The target was the SH2 domain of mouse proto-oncogene Vav: WYAGPMERAGAEGILTNRSDGTYLVRQRVKDTAEFAISIKYNVEVKHIKIMTSEGLYRITEKKAFRGLLELVEFYQQNSLKDCFKSLDTTLQFPY

The starting antibody Fv, with its heavy (H:) and light (L:) chains each numbered sequentially, was: VH: QVQLVQSGAEVKKPGASVKVSCKAFGYTFTKHLIHWVRQAPGQGLEWVGWISPKSGKTNYAQKFQGRVTMTRDTSISTAYMELSRLRSDDTAVYYCARQNYYTGAIDIWGQGTMVTVSS VL: DIQMTQSPSSVSASVGDRVTIACRASESILNYLNWYQQRPGKAPQLLIYAASTLQSGVPSRFSGSGSGTDFTLTINSLQPEDFATYYCQQDLKDPETFGGGTKLEIK

The predicted pose of the binder on its target:
Amino acid sequence: WYAGPMERAGAEGILTNRSDGTYLVRQRVKDTAEFAISIKYNVEVKHIKIMTSEGLYRITEKKAFRGLLELVEFYQQNSLKDCFKSLDTTLQFPY
Amino acid sequence: QVQLVQSGAEVKKPGASVKVSCKAFGYTFTKHLIHWVRQAPGQGLEWVGWISPKSGKTNYAQKFQGRVTMTRDTSISTAYMELSRLRSDDTAVYYCARQNYYTGAIDIWGQGTMVTVSS
Amino acid sequence: DIQMTQSPSSVSASVGDRVTIACRASESILNYLNWYQQRPGKAPQLLIYAASTLQSGVPSRFSGSGSGTDFTLTINSLQPEDFATYYCQQDLKDPETFGGGTKLEIK
């Protein structure tokens, strides 16, 4: 699922023709300290910023993870609806 | 000098409501989440829910859904928990507690507020 | 919901003893396990987070171990001030849940 350095448009090119629930994690090219999840859902590709602070990774205010792998594994089992109300899906299919 | 200071003890009758306050000192109130946890006399700890002081977003334990409301006033660094339609088994000490943004753990607890529900 | 089971429910020990307290999760919580100490009449205090990381100011005689579903709090060389109730707690998933507590009594 980790795609390395990639911006939004690159992730859209990869995911547009994939099944809903197909996702990747990318490192932002403009800010290599920042990551994002890109996921195909409801004909769109959605992008979720992964906030980093002092060795923790999060996509919400509540849940902080001690690594990208832990974050991804959590959202493989738990819906992303807390980030976007319309994004009621898990990270289903790694690219 | 980081601390949470709660309002005083309350005695209520069944069917009433109670609102407990929790004032934060010595840290940026909007940076860290606030949890509410209760403890019935001689019993263990029971999670009630959390509030984000920044966004006002909440999440409640299922057994309190529909009876609990958590709010905050960022201008006075204060969180609130209101529990309605009180019954005798709501008698407990109610704690507010801070979830540290940088560690993810609950690290600071208020002194507790005793709520007694009796007829 | 993730159920947290502590054992024993109580233990009596002497000053200088080594005490272990067990905590089991009903499903894997990775290392998202915290330990709290509650002295009589006081609020809980954080001892350990992330299964094994000591909170600042906590004496080194306290240690935590485990991952997944099985966790242990160890107190080496028990002191009189360690008389308290100890709770484990998972913070991986809402609702966050606590163990039933272990009351440590000093002989």

Every structure here, like every gain, loss or lack of change, was a computational estimate rather than a measurement.

The first variant combined L:Y32F with L:L92P, and the modelled interaction got much weaker. L:Y32 had rested against target residues F65 and E70 (the target takes no prefix), hydrogen-bonding to the latter. L:L92 had leaned on F74 and bonded to K63 through its backbone. The variant could not be placed reliably, perhaps because phenylalanine lacks the hydroxyl, or because proline constrained the loop. The starting design remained the incumbent, our best so far.

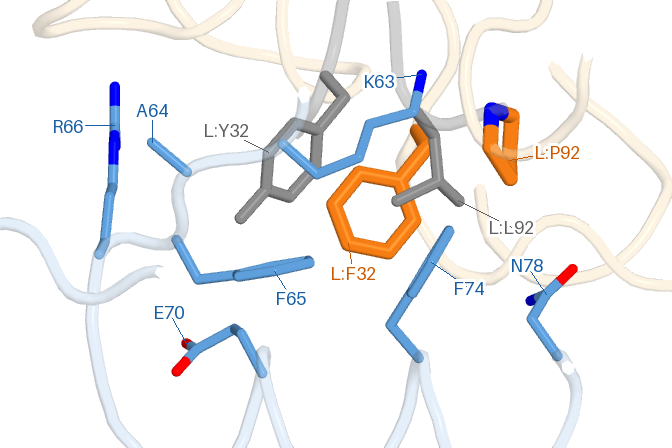
L:Y32F and L:L92P near K63, F65, E70 and F74, with old side chains gray, new ones orange and target residues blue. In every panel, a dashed line is a polar contact in that particular model; only those that persist from model to model count as bonds in the text.

H:L33D with L:Y49L was computed to be very unfavorable, leaving no trustworthy pose. H:L33 had lain against E61 and K62, while the framework residue L:Y49 only grazed R66. Trading a nonpolar contact for a negative charge near E61 was a plausible cause, though the pairing left that unproven.

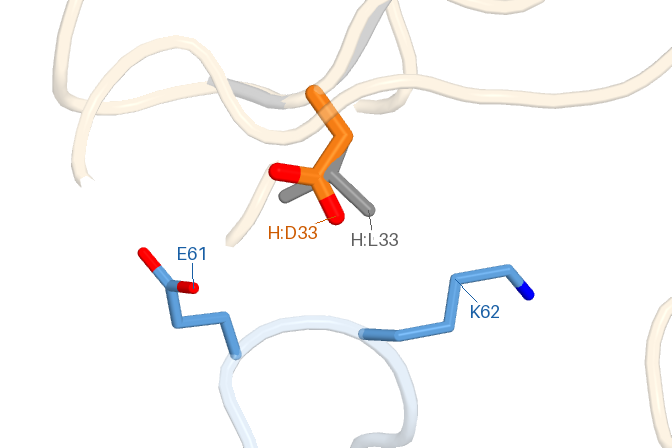
H:L33D beside E61 and K62, overlaid on the incumbent's pose.

The substitutions H:Q99L and H:Y101Q were predicted to be severely harmful together. In CDR-H3, H:Q99 had hydrogen-bonded to the backbone of K62, and H:Y101 had met R58 through packing and a backbone hydrogen bond. No convincing complex emerged, and the loss of either the amide or the ring could have been responsible.

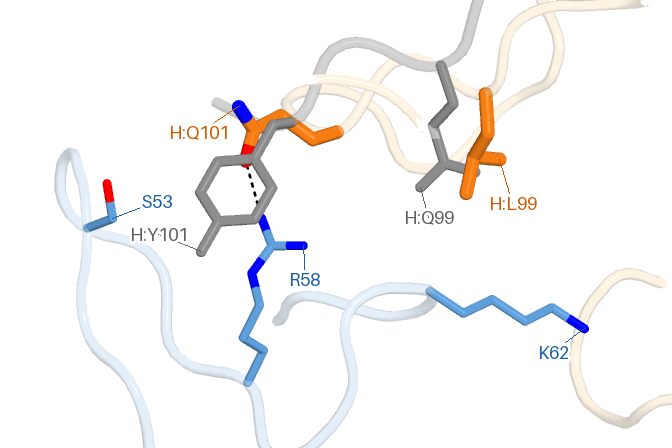
H:Q99L and H:Y101Q with S53, R58 and K62.

With L:D94N and L:E96T, the modelled interaction became far weaker. The original CDR-L3 acids had formed salt bridges with K62, and their neutral replacements gave no dependable pose. Polarity alone, it seemed, could not stand in for negative charge around this lysine.

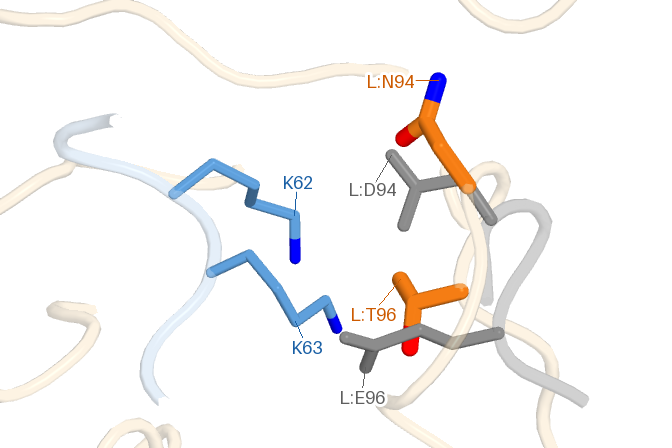
L:D94N and L:E96T near K62 and K63.

Pairing H:L33W with H:S55Q was computed to be highly unfavorable. The leucine had fitted against E61 and K62, and the serine had hydrogen-bonded to E61. Both replacements were larger, which suggested crowding at this target loop, but the variant's placement was too uncertain to confirm it.

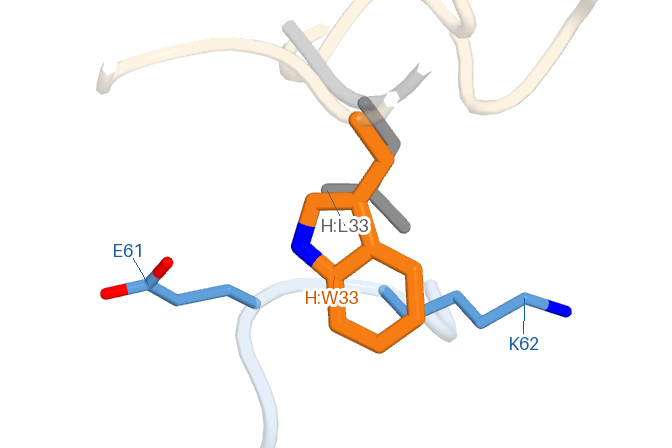
H:L33W next to E61 and K62.

The next variant carried H:Y102H and L:L30F, and the modelled interaction got stronger. Where H:Y102 had simply rested on E54, histidine kept the contact and added a hydrogen bond. L:L30 had lacked a steady partner, whereas phenylalanine just brushed E73. Either substitution might have supplied the gain, and both went into the new incumbent.

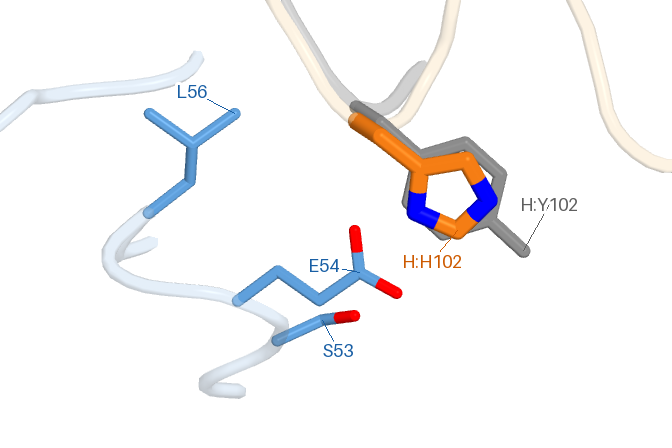
H:Y102H with S53, E54 and L56.

H:H102Y, a return to tyrosine, came with L:T53N, and the combination was predicted to be helpful. Like the histidine, this tyrosine lay against E54 and hydrogen-bonded to it, but it also reached L56. Neither L:T53 nor L:N53 made lasting contact with the target.

Elsewhere, H:K31 gained a salt bridge with E54, H:Y101 settled against L56, and L:F30 met Q77. In exchange, R66 lost its hydrogen bonds to L:N31 and the H:T103 backbone, and L:Y32 left F65. A better fit around E54 and L56 may have outweighed those losses, though neither substitution could be credited alone. This variant became the incumbent.

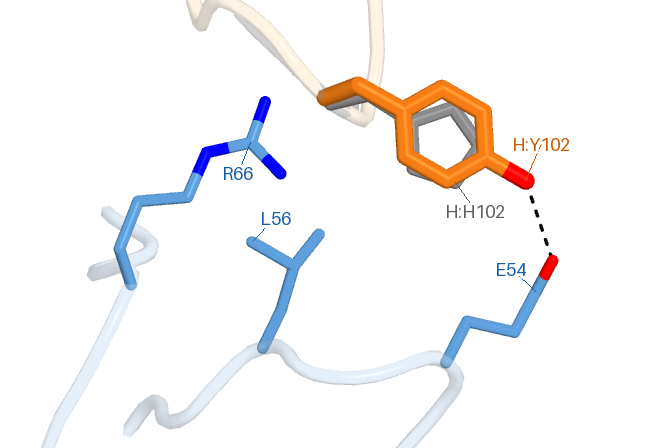
H:H102Y near E54, L56 and R66, with the previous binder superimposed on the new pose.

H:S55K, on its own, made the modelled interaction much weaker. Serine had hydrogen-bonded to E61, while lysine merely lay against it, and the binder shifted. H:K57 gained a hydrogen bond to the D82 backbone, but E54 lost its salt bridge with H:K31 and its hydrogen bond with H:Y102, and H:Y101 came off L56. You might expect lysine to suit a glutamate, yet a short hydroxyl side chain apparently fitted better. The incumbent stood.

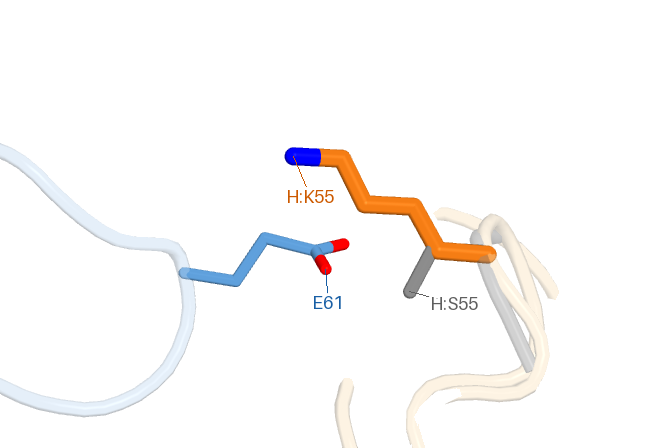
H:S55K beside E61, with the previous binder superimposed on the new pose.

H:Y101A was predicted to be very harmful. Tyrosine had covered L56 and R58, and with alanine no reliable complex was found. Since alanine could in principle still make the backbone hydrogen bond to R58, the result pointed to the ring's packing against this target strand.

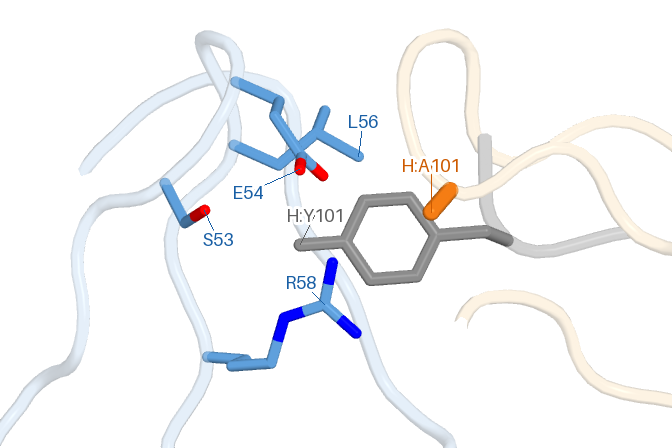
H:Y101A with S53, E54, L56 and R58.

H:Q99L was then tried alone and computed to be strongly unfavorable. Glutamine had both touched K62 and hydrogen-bonded to its backbone, while leucine left the pose unresolved. Leucine is similar in size, but its side chain cannot form that bond, so the amide was probably what mattered.

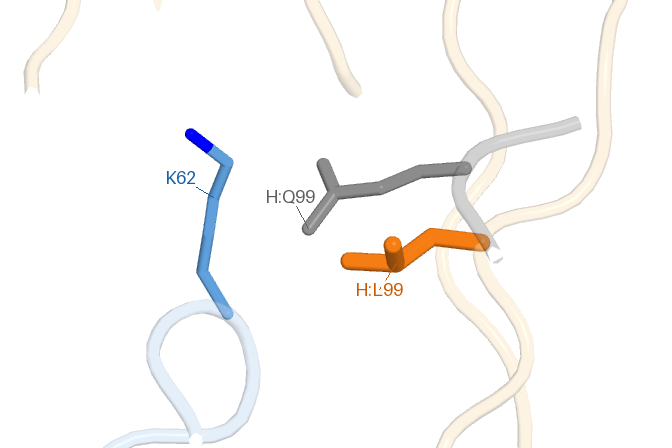
H:Q99L beside K62.

Introducing L:Y32E and L:D91K weakened the modelled interaction greatly. In the incumbent, L:Y32 rested on F74, and the L:D91 backbone bonded to K63. The variant had no credible placement. It may have suffered from putting a charge against an aromatic ring, from bringing a lysine toward K62 and K63, or from both.

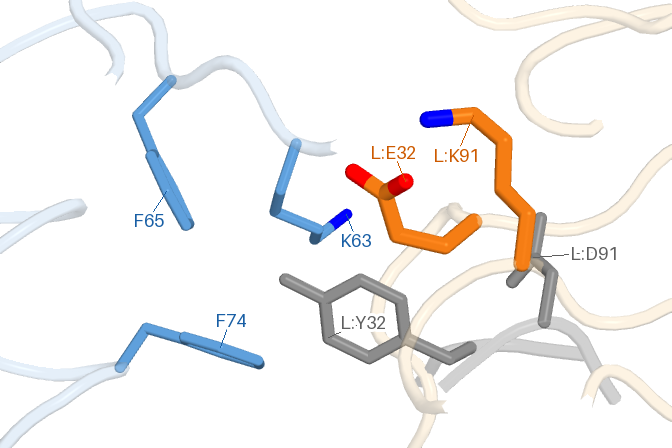
L:Y32E and L:D91K near K63, F65 and F74.

For H:L33E with L:Y32W, the predicted effect was severely harmful. Leucine had lain along K62 and tyrosine against F74, but where their replacements sat was unclear. Glutamate might have been repelled by E61, or tryptophan might have been too bulky, and this variant could not separate the two.

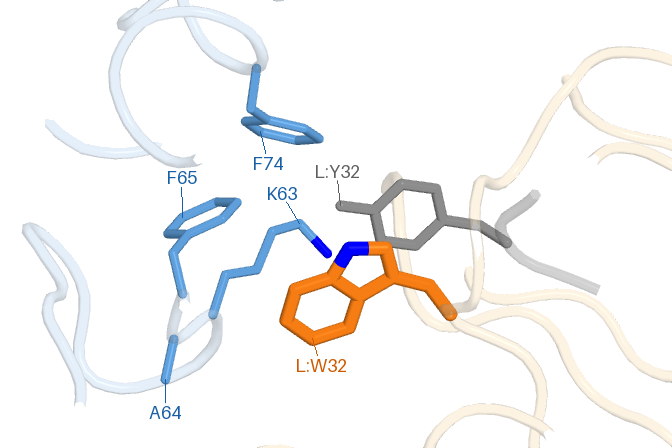
L:Y32W among K63, A64, F65 and F74.

The single substitution H:Y102R was computed to be very unfavorable. Tyrosine had hydrogen-bonded to E54 while contacting E54 and L56. Arginine offered a complementary charge, yet yielded no settled pose. Because histidine and tyrosine had both been accommodated, the site seemed to prefer a ring capable of hydrogen bonding.

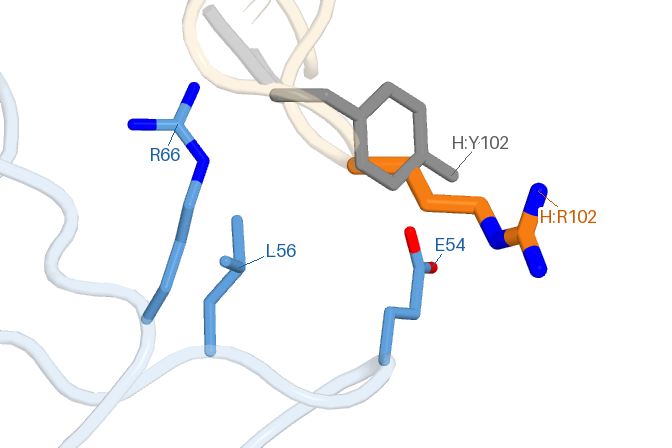
H:Y102R with E54, L56 and R66.

Under H:L33F, the modelled interaction got weaker. Leucine had contacted K62 in the incumbent, and phenylalanine reached E61 as well, but H:Y101 lost its backbone hydrogen bond to R58. The extra bulk may have bought local contact at the expense of the fit nearby.

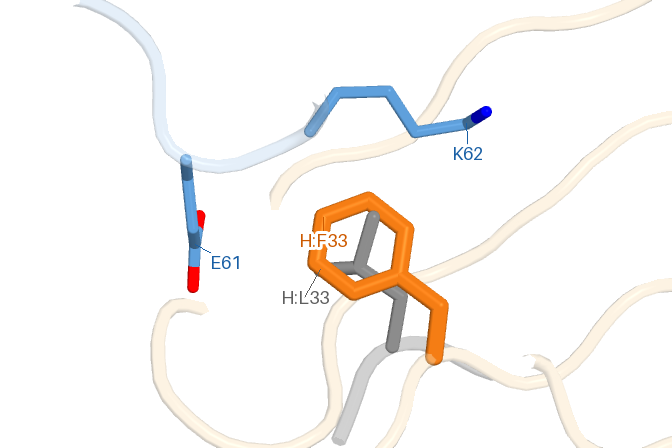
H:L33F next to E61 and K62.

L:L92E was predicted to be highly harmful, and no clear binding arrangement emerged. Leucine had bonded to K63 through its backbone and pressed its side chain against F74. Glutamate has the same backbone, so the likelier problem was a charge where the target's helix offered a nonpolar surface.

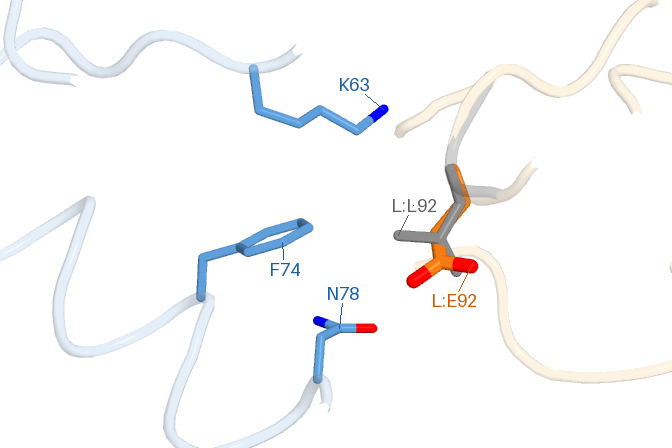
L:L92E near K63, F74 and N78, overlaid on the incumbent's pose.

With L:K93R, the modelled interaction got stronger. Lysine had only skimmed N78, and arginine, with the same charge, did no more, so the contacts did not explain the gain. The substitution was kept.

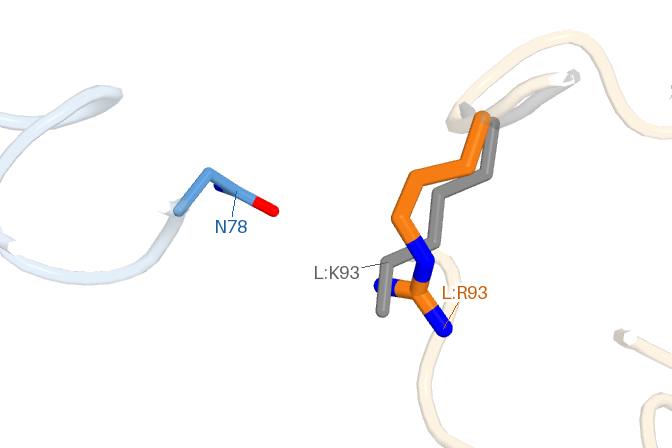
L:K93R beside N78.

That variant was the best overall, differing from the start by L:L30F, L:T53N and L:K93R. Its modelled interaction was far stronger than the starting design's, although its interface was predicted with only moderate confidence.

Its sequence was: VH: QVQLVQSGAEVKKPGASVKVSCKAFGYTFTKHLIHWVRQAPGQGLEWVGWISPKSGKTNYAQKFQGRVTMTRDTSISTAYMELSRLRSDDTAVYYCARQNYYTGAIDIWGQGTMVTVSS VL: DIQMTQSPSSVSASVGDRVTIACRASESIFNYLNWYQQRPGKAPQLLIYAASNLQSGVPSRFSGSGSGTDFTLTINSLQPEDFATYYCQQDLRDPETFGGGTKLEIK

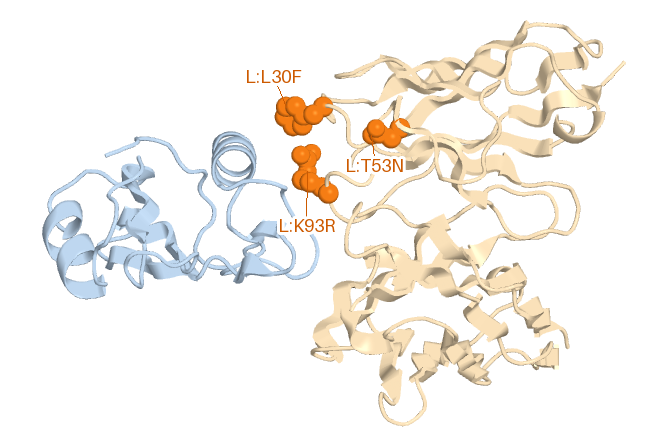
The whole final complex, with the target pale blue, the binder pale orange and side chains that differ from the start as orange spheres.

So what did this target want from a binder? The predictions favored surrounding K62 with acids at L:D94 and L:E96, an amide at H:Q99, and packing from H:W50 and a modestly sized H:L33. Next door, E61 was served by the small hydroxyl side chains of H:S52 and H:S55, while K63 met the backbones of L:D91 and L:L92.

They also favored aromatic rings at H:Y101 and H:Y102 for the stretch holding E54, L56 and R58, with H:K31 pairing with E54. On the helix, F74 took nonpolar contact from L:Y32 and L:L92, and Q77 from L:F30.

The predictions argued against neutralizing the acids around K62, enlarging H:L33, stripping the CDR-H3 rings or amide, and placing a charge against F74. Even an opposite charge facing E54 or E61 fared badly when it replaced a hydrogen-bonding residue. The substitutions that lasted all lay at the margins, where the original side chains had little or no contact to lose when they were replaced.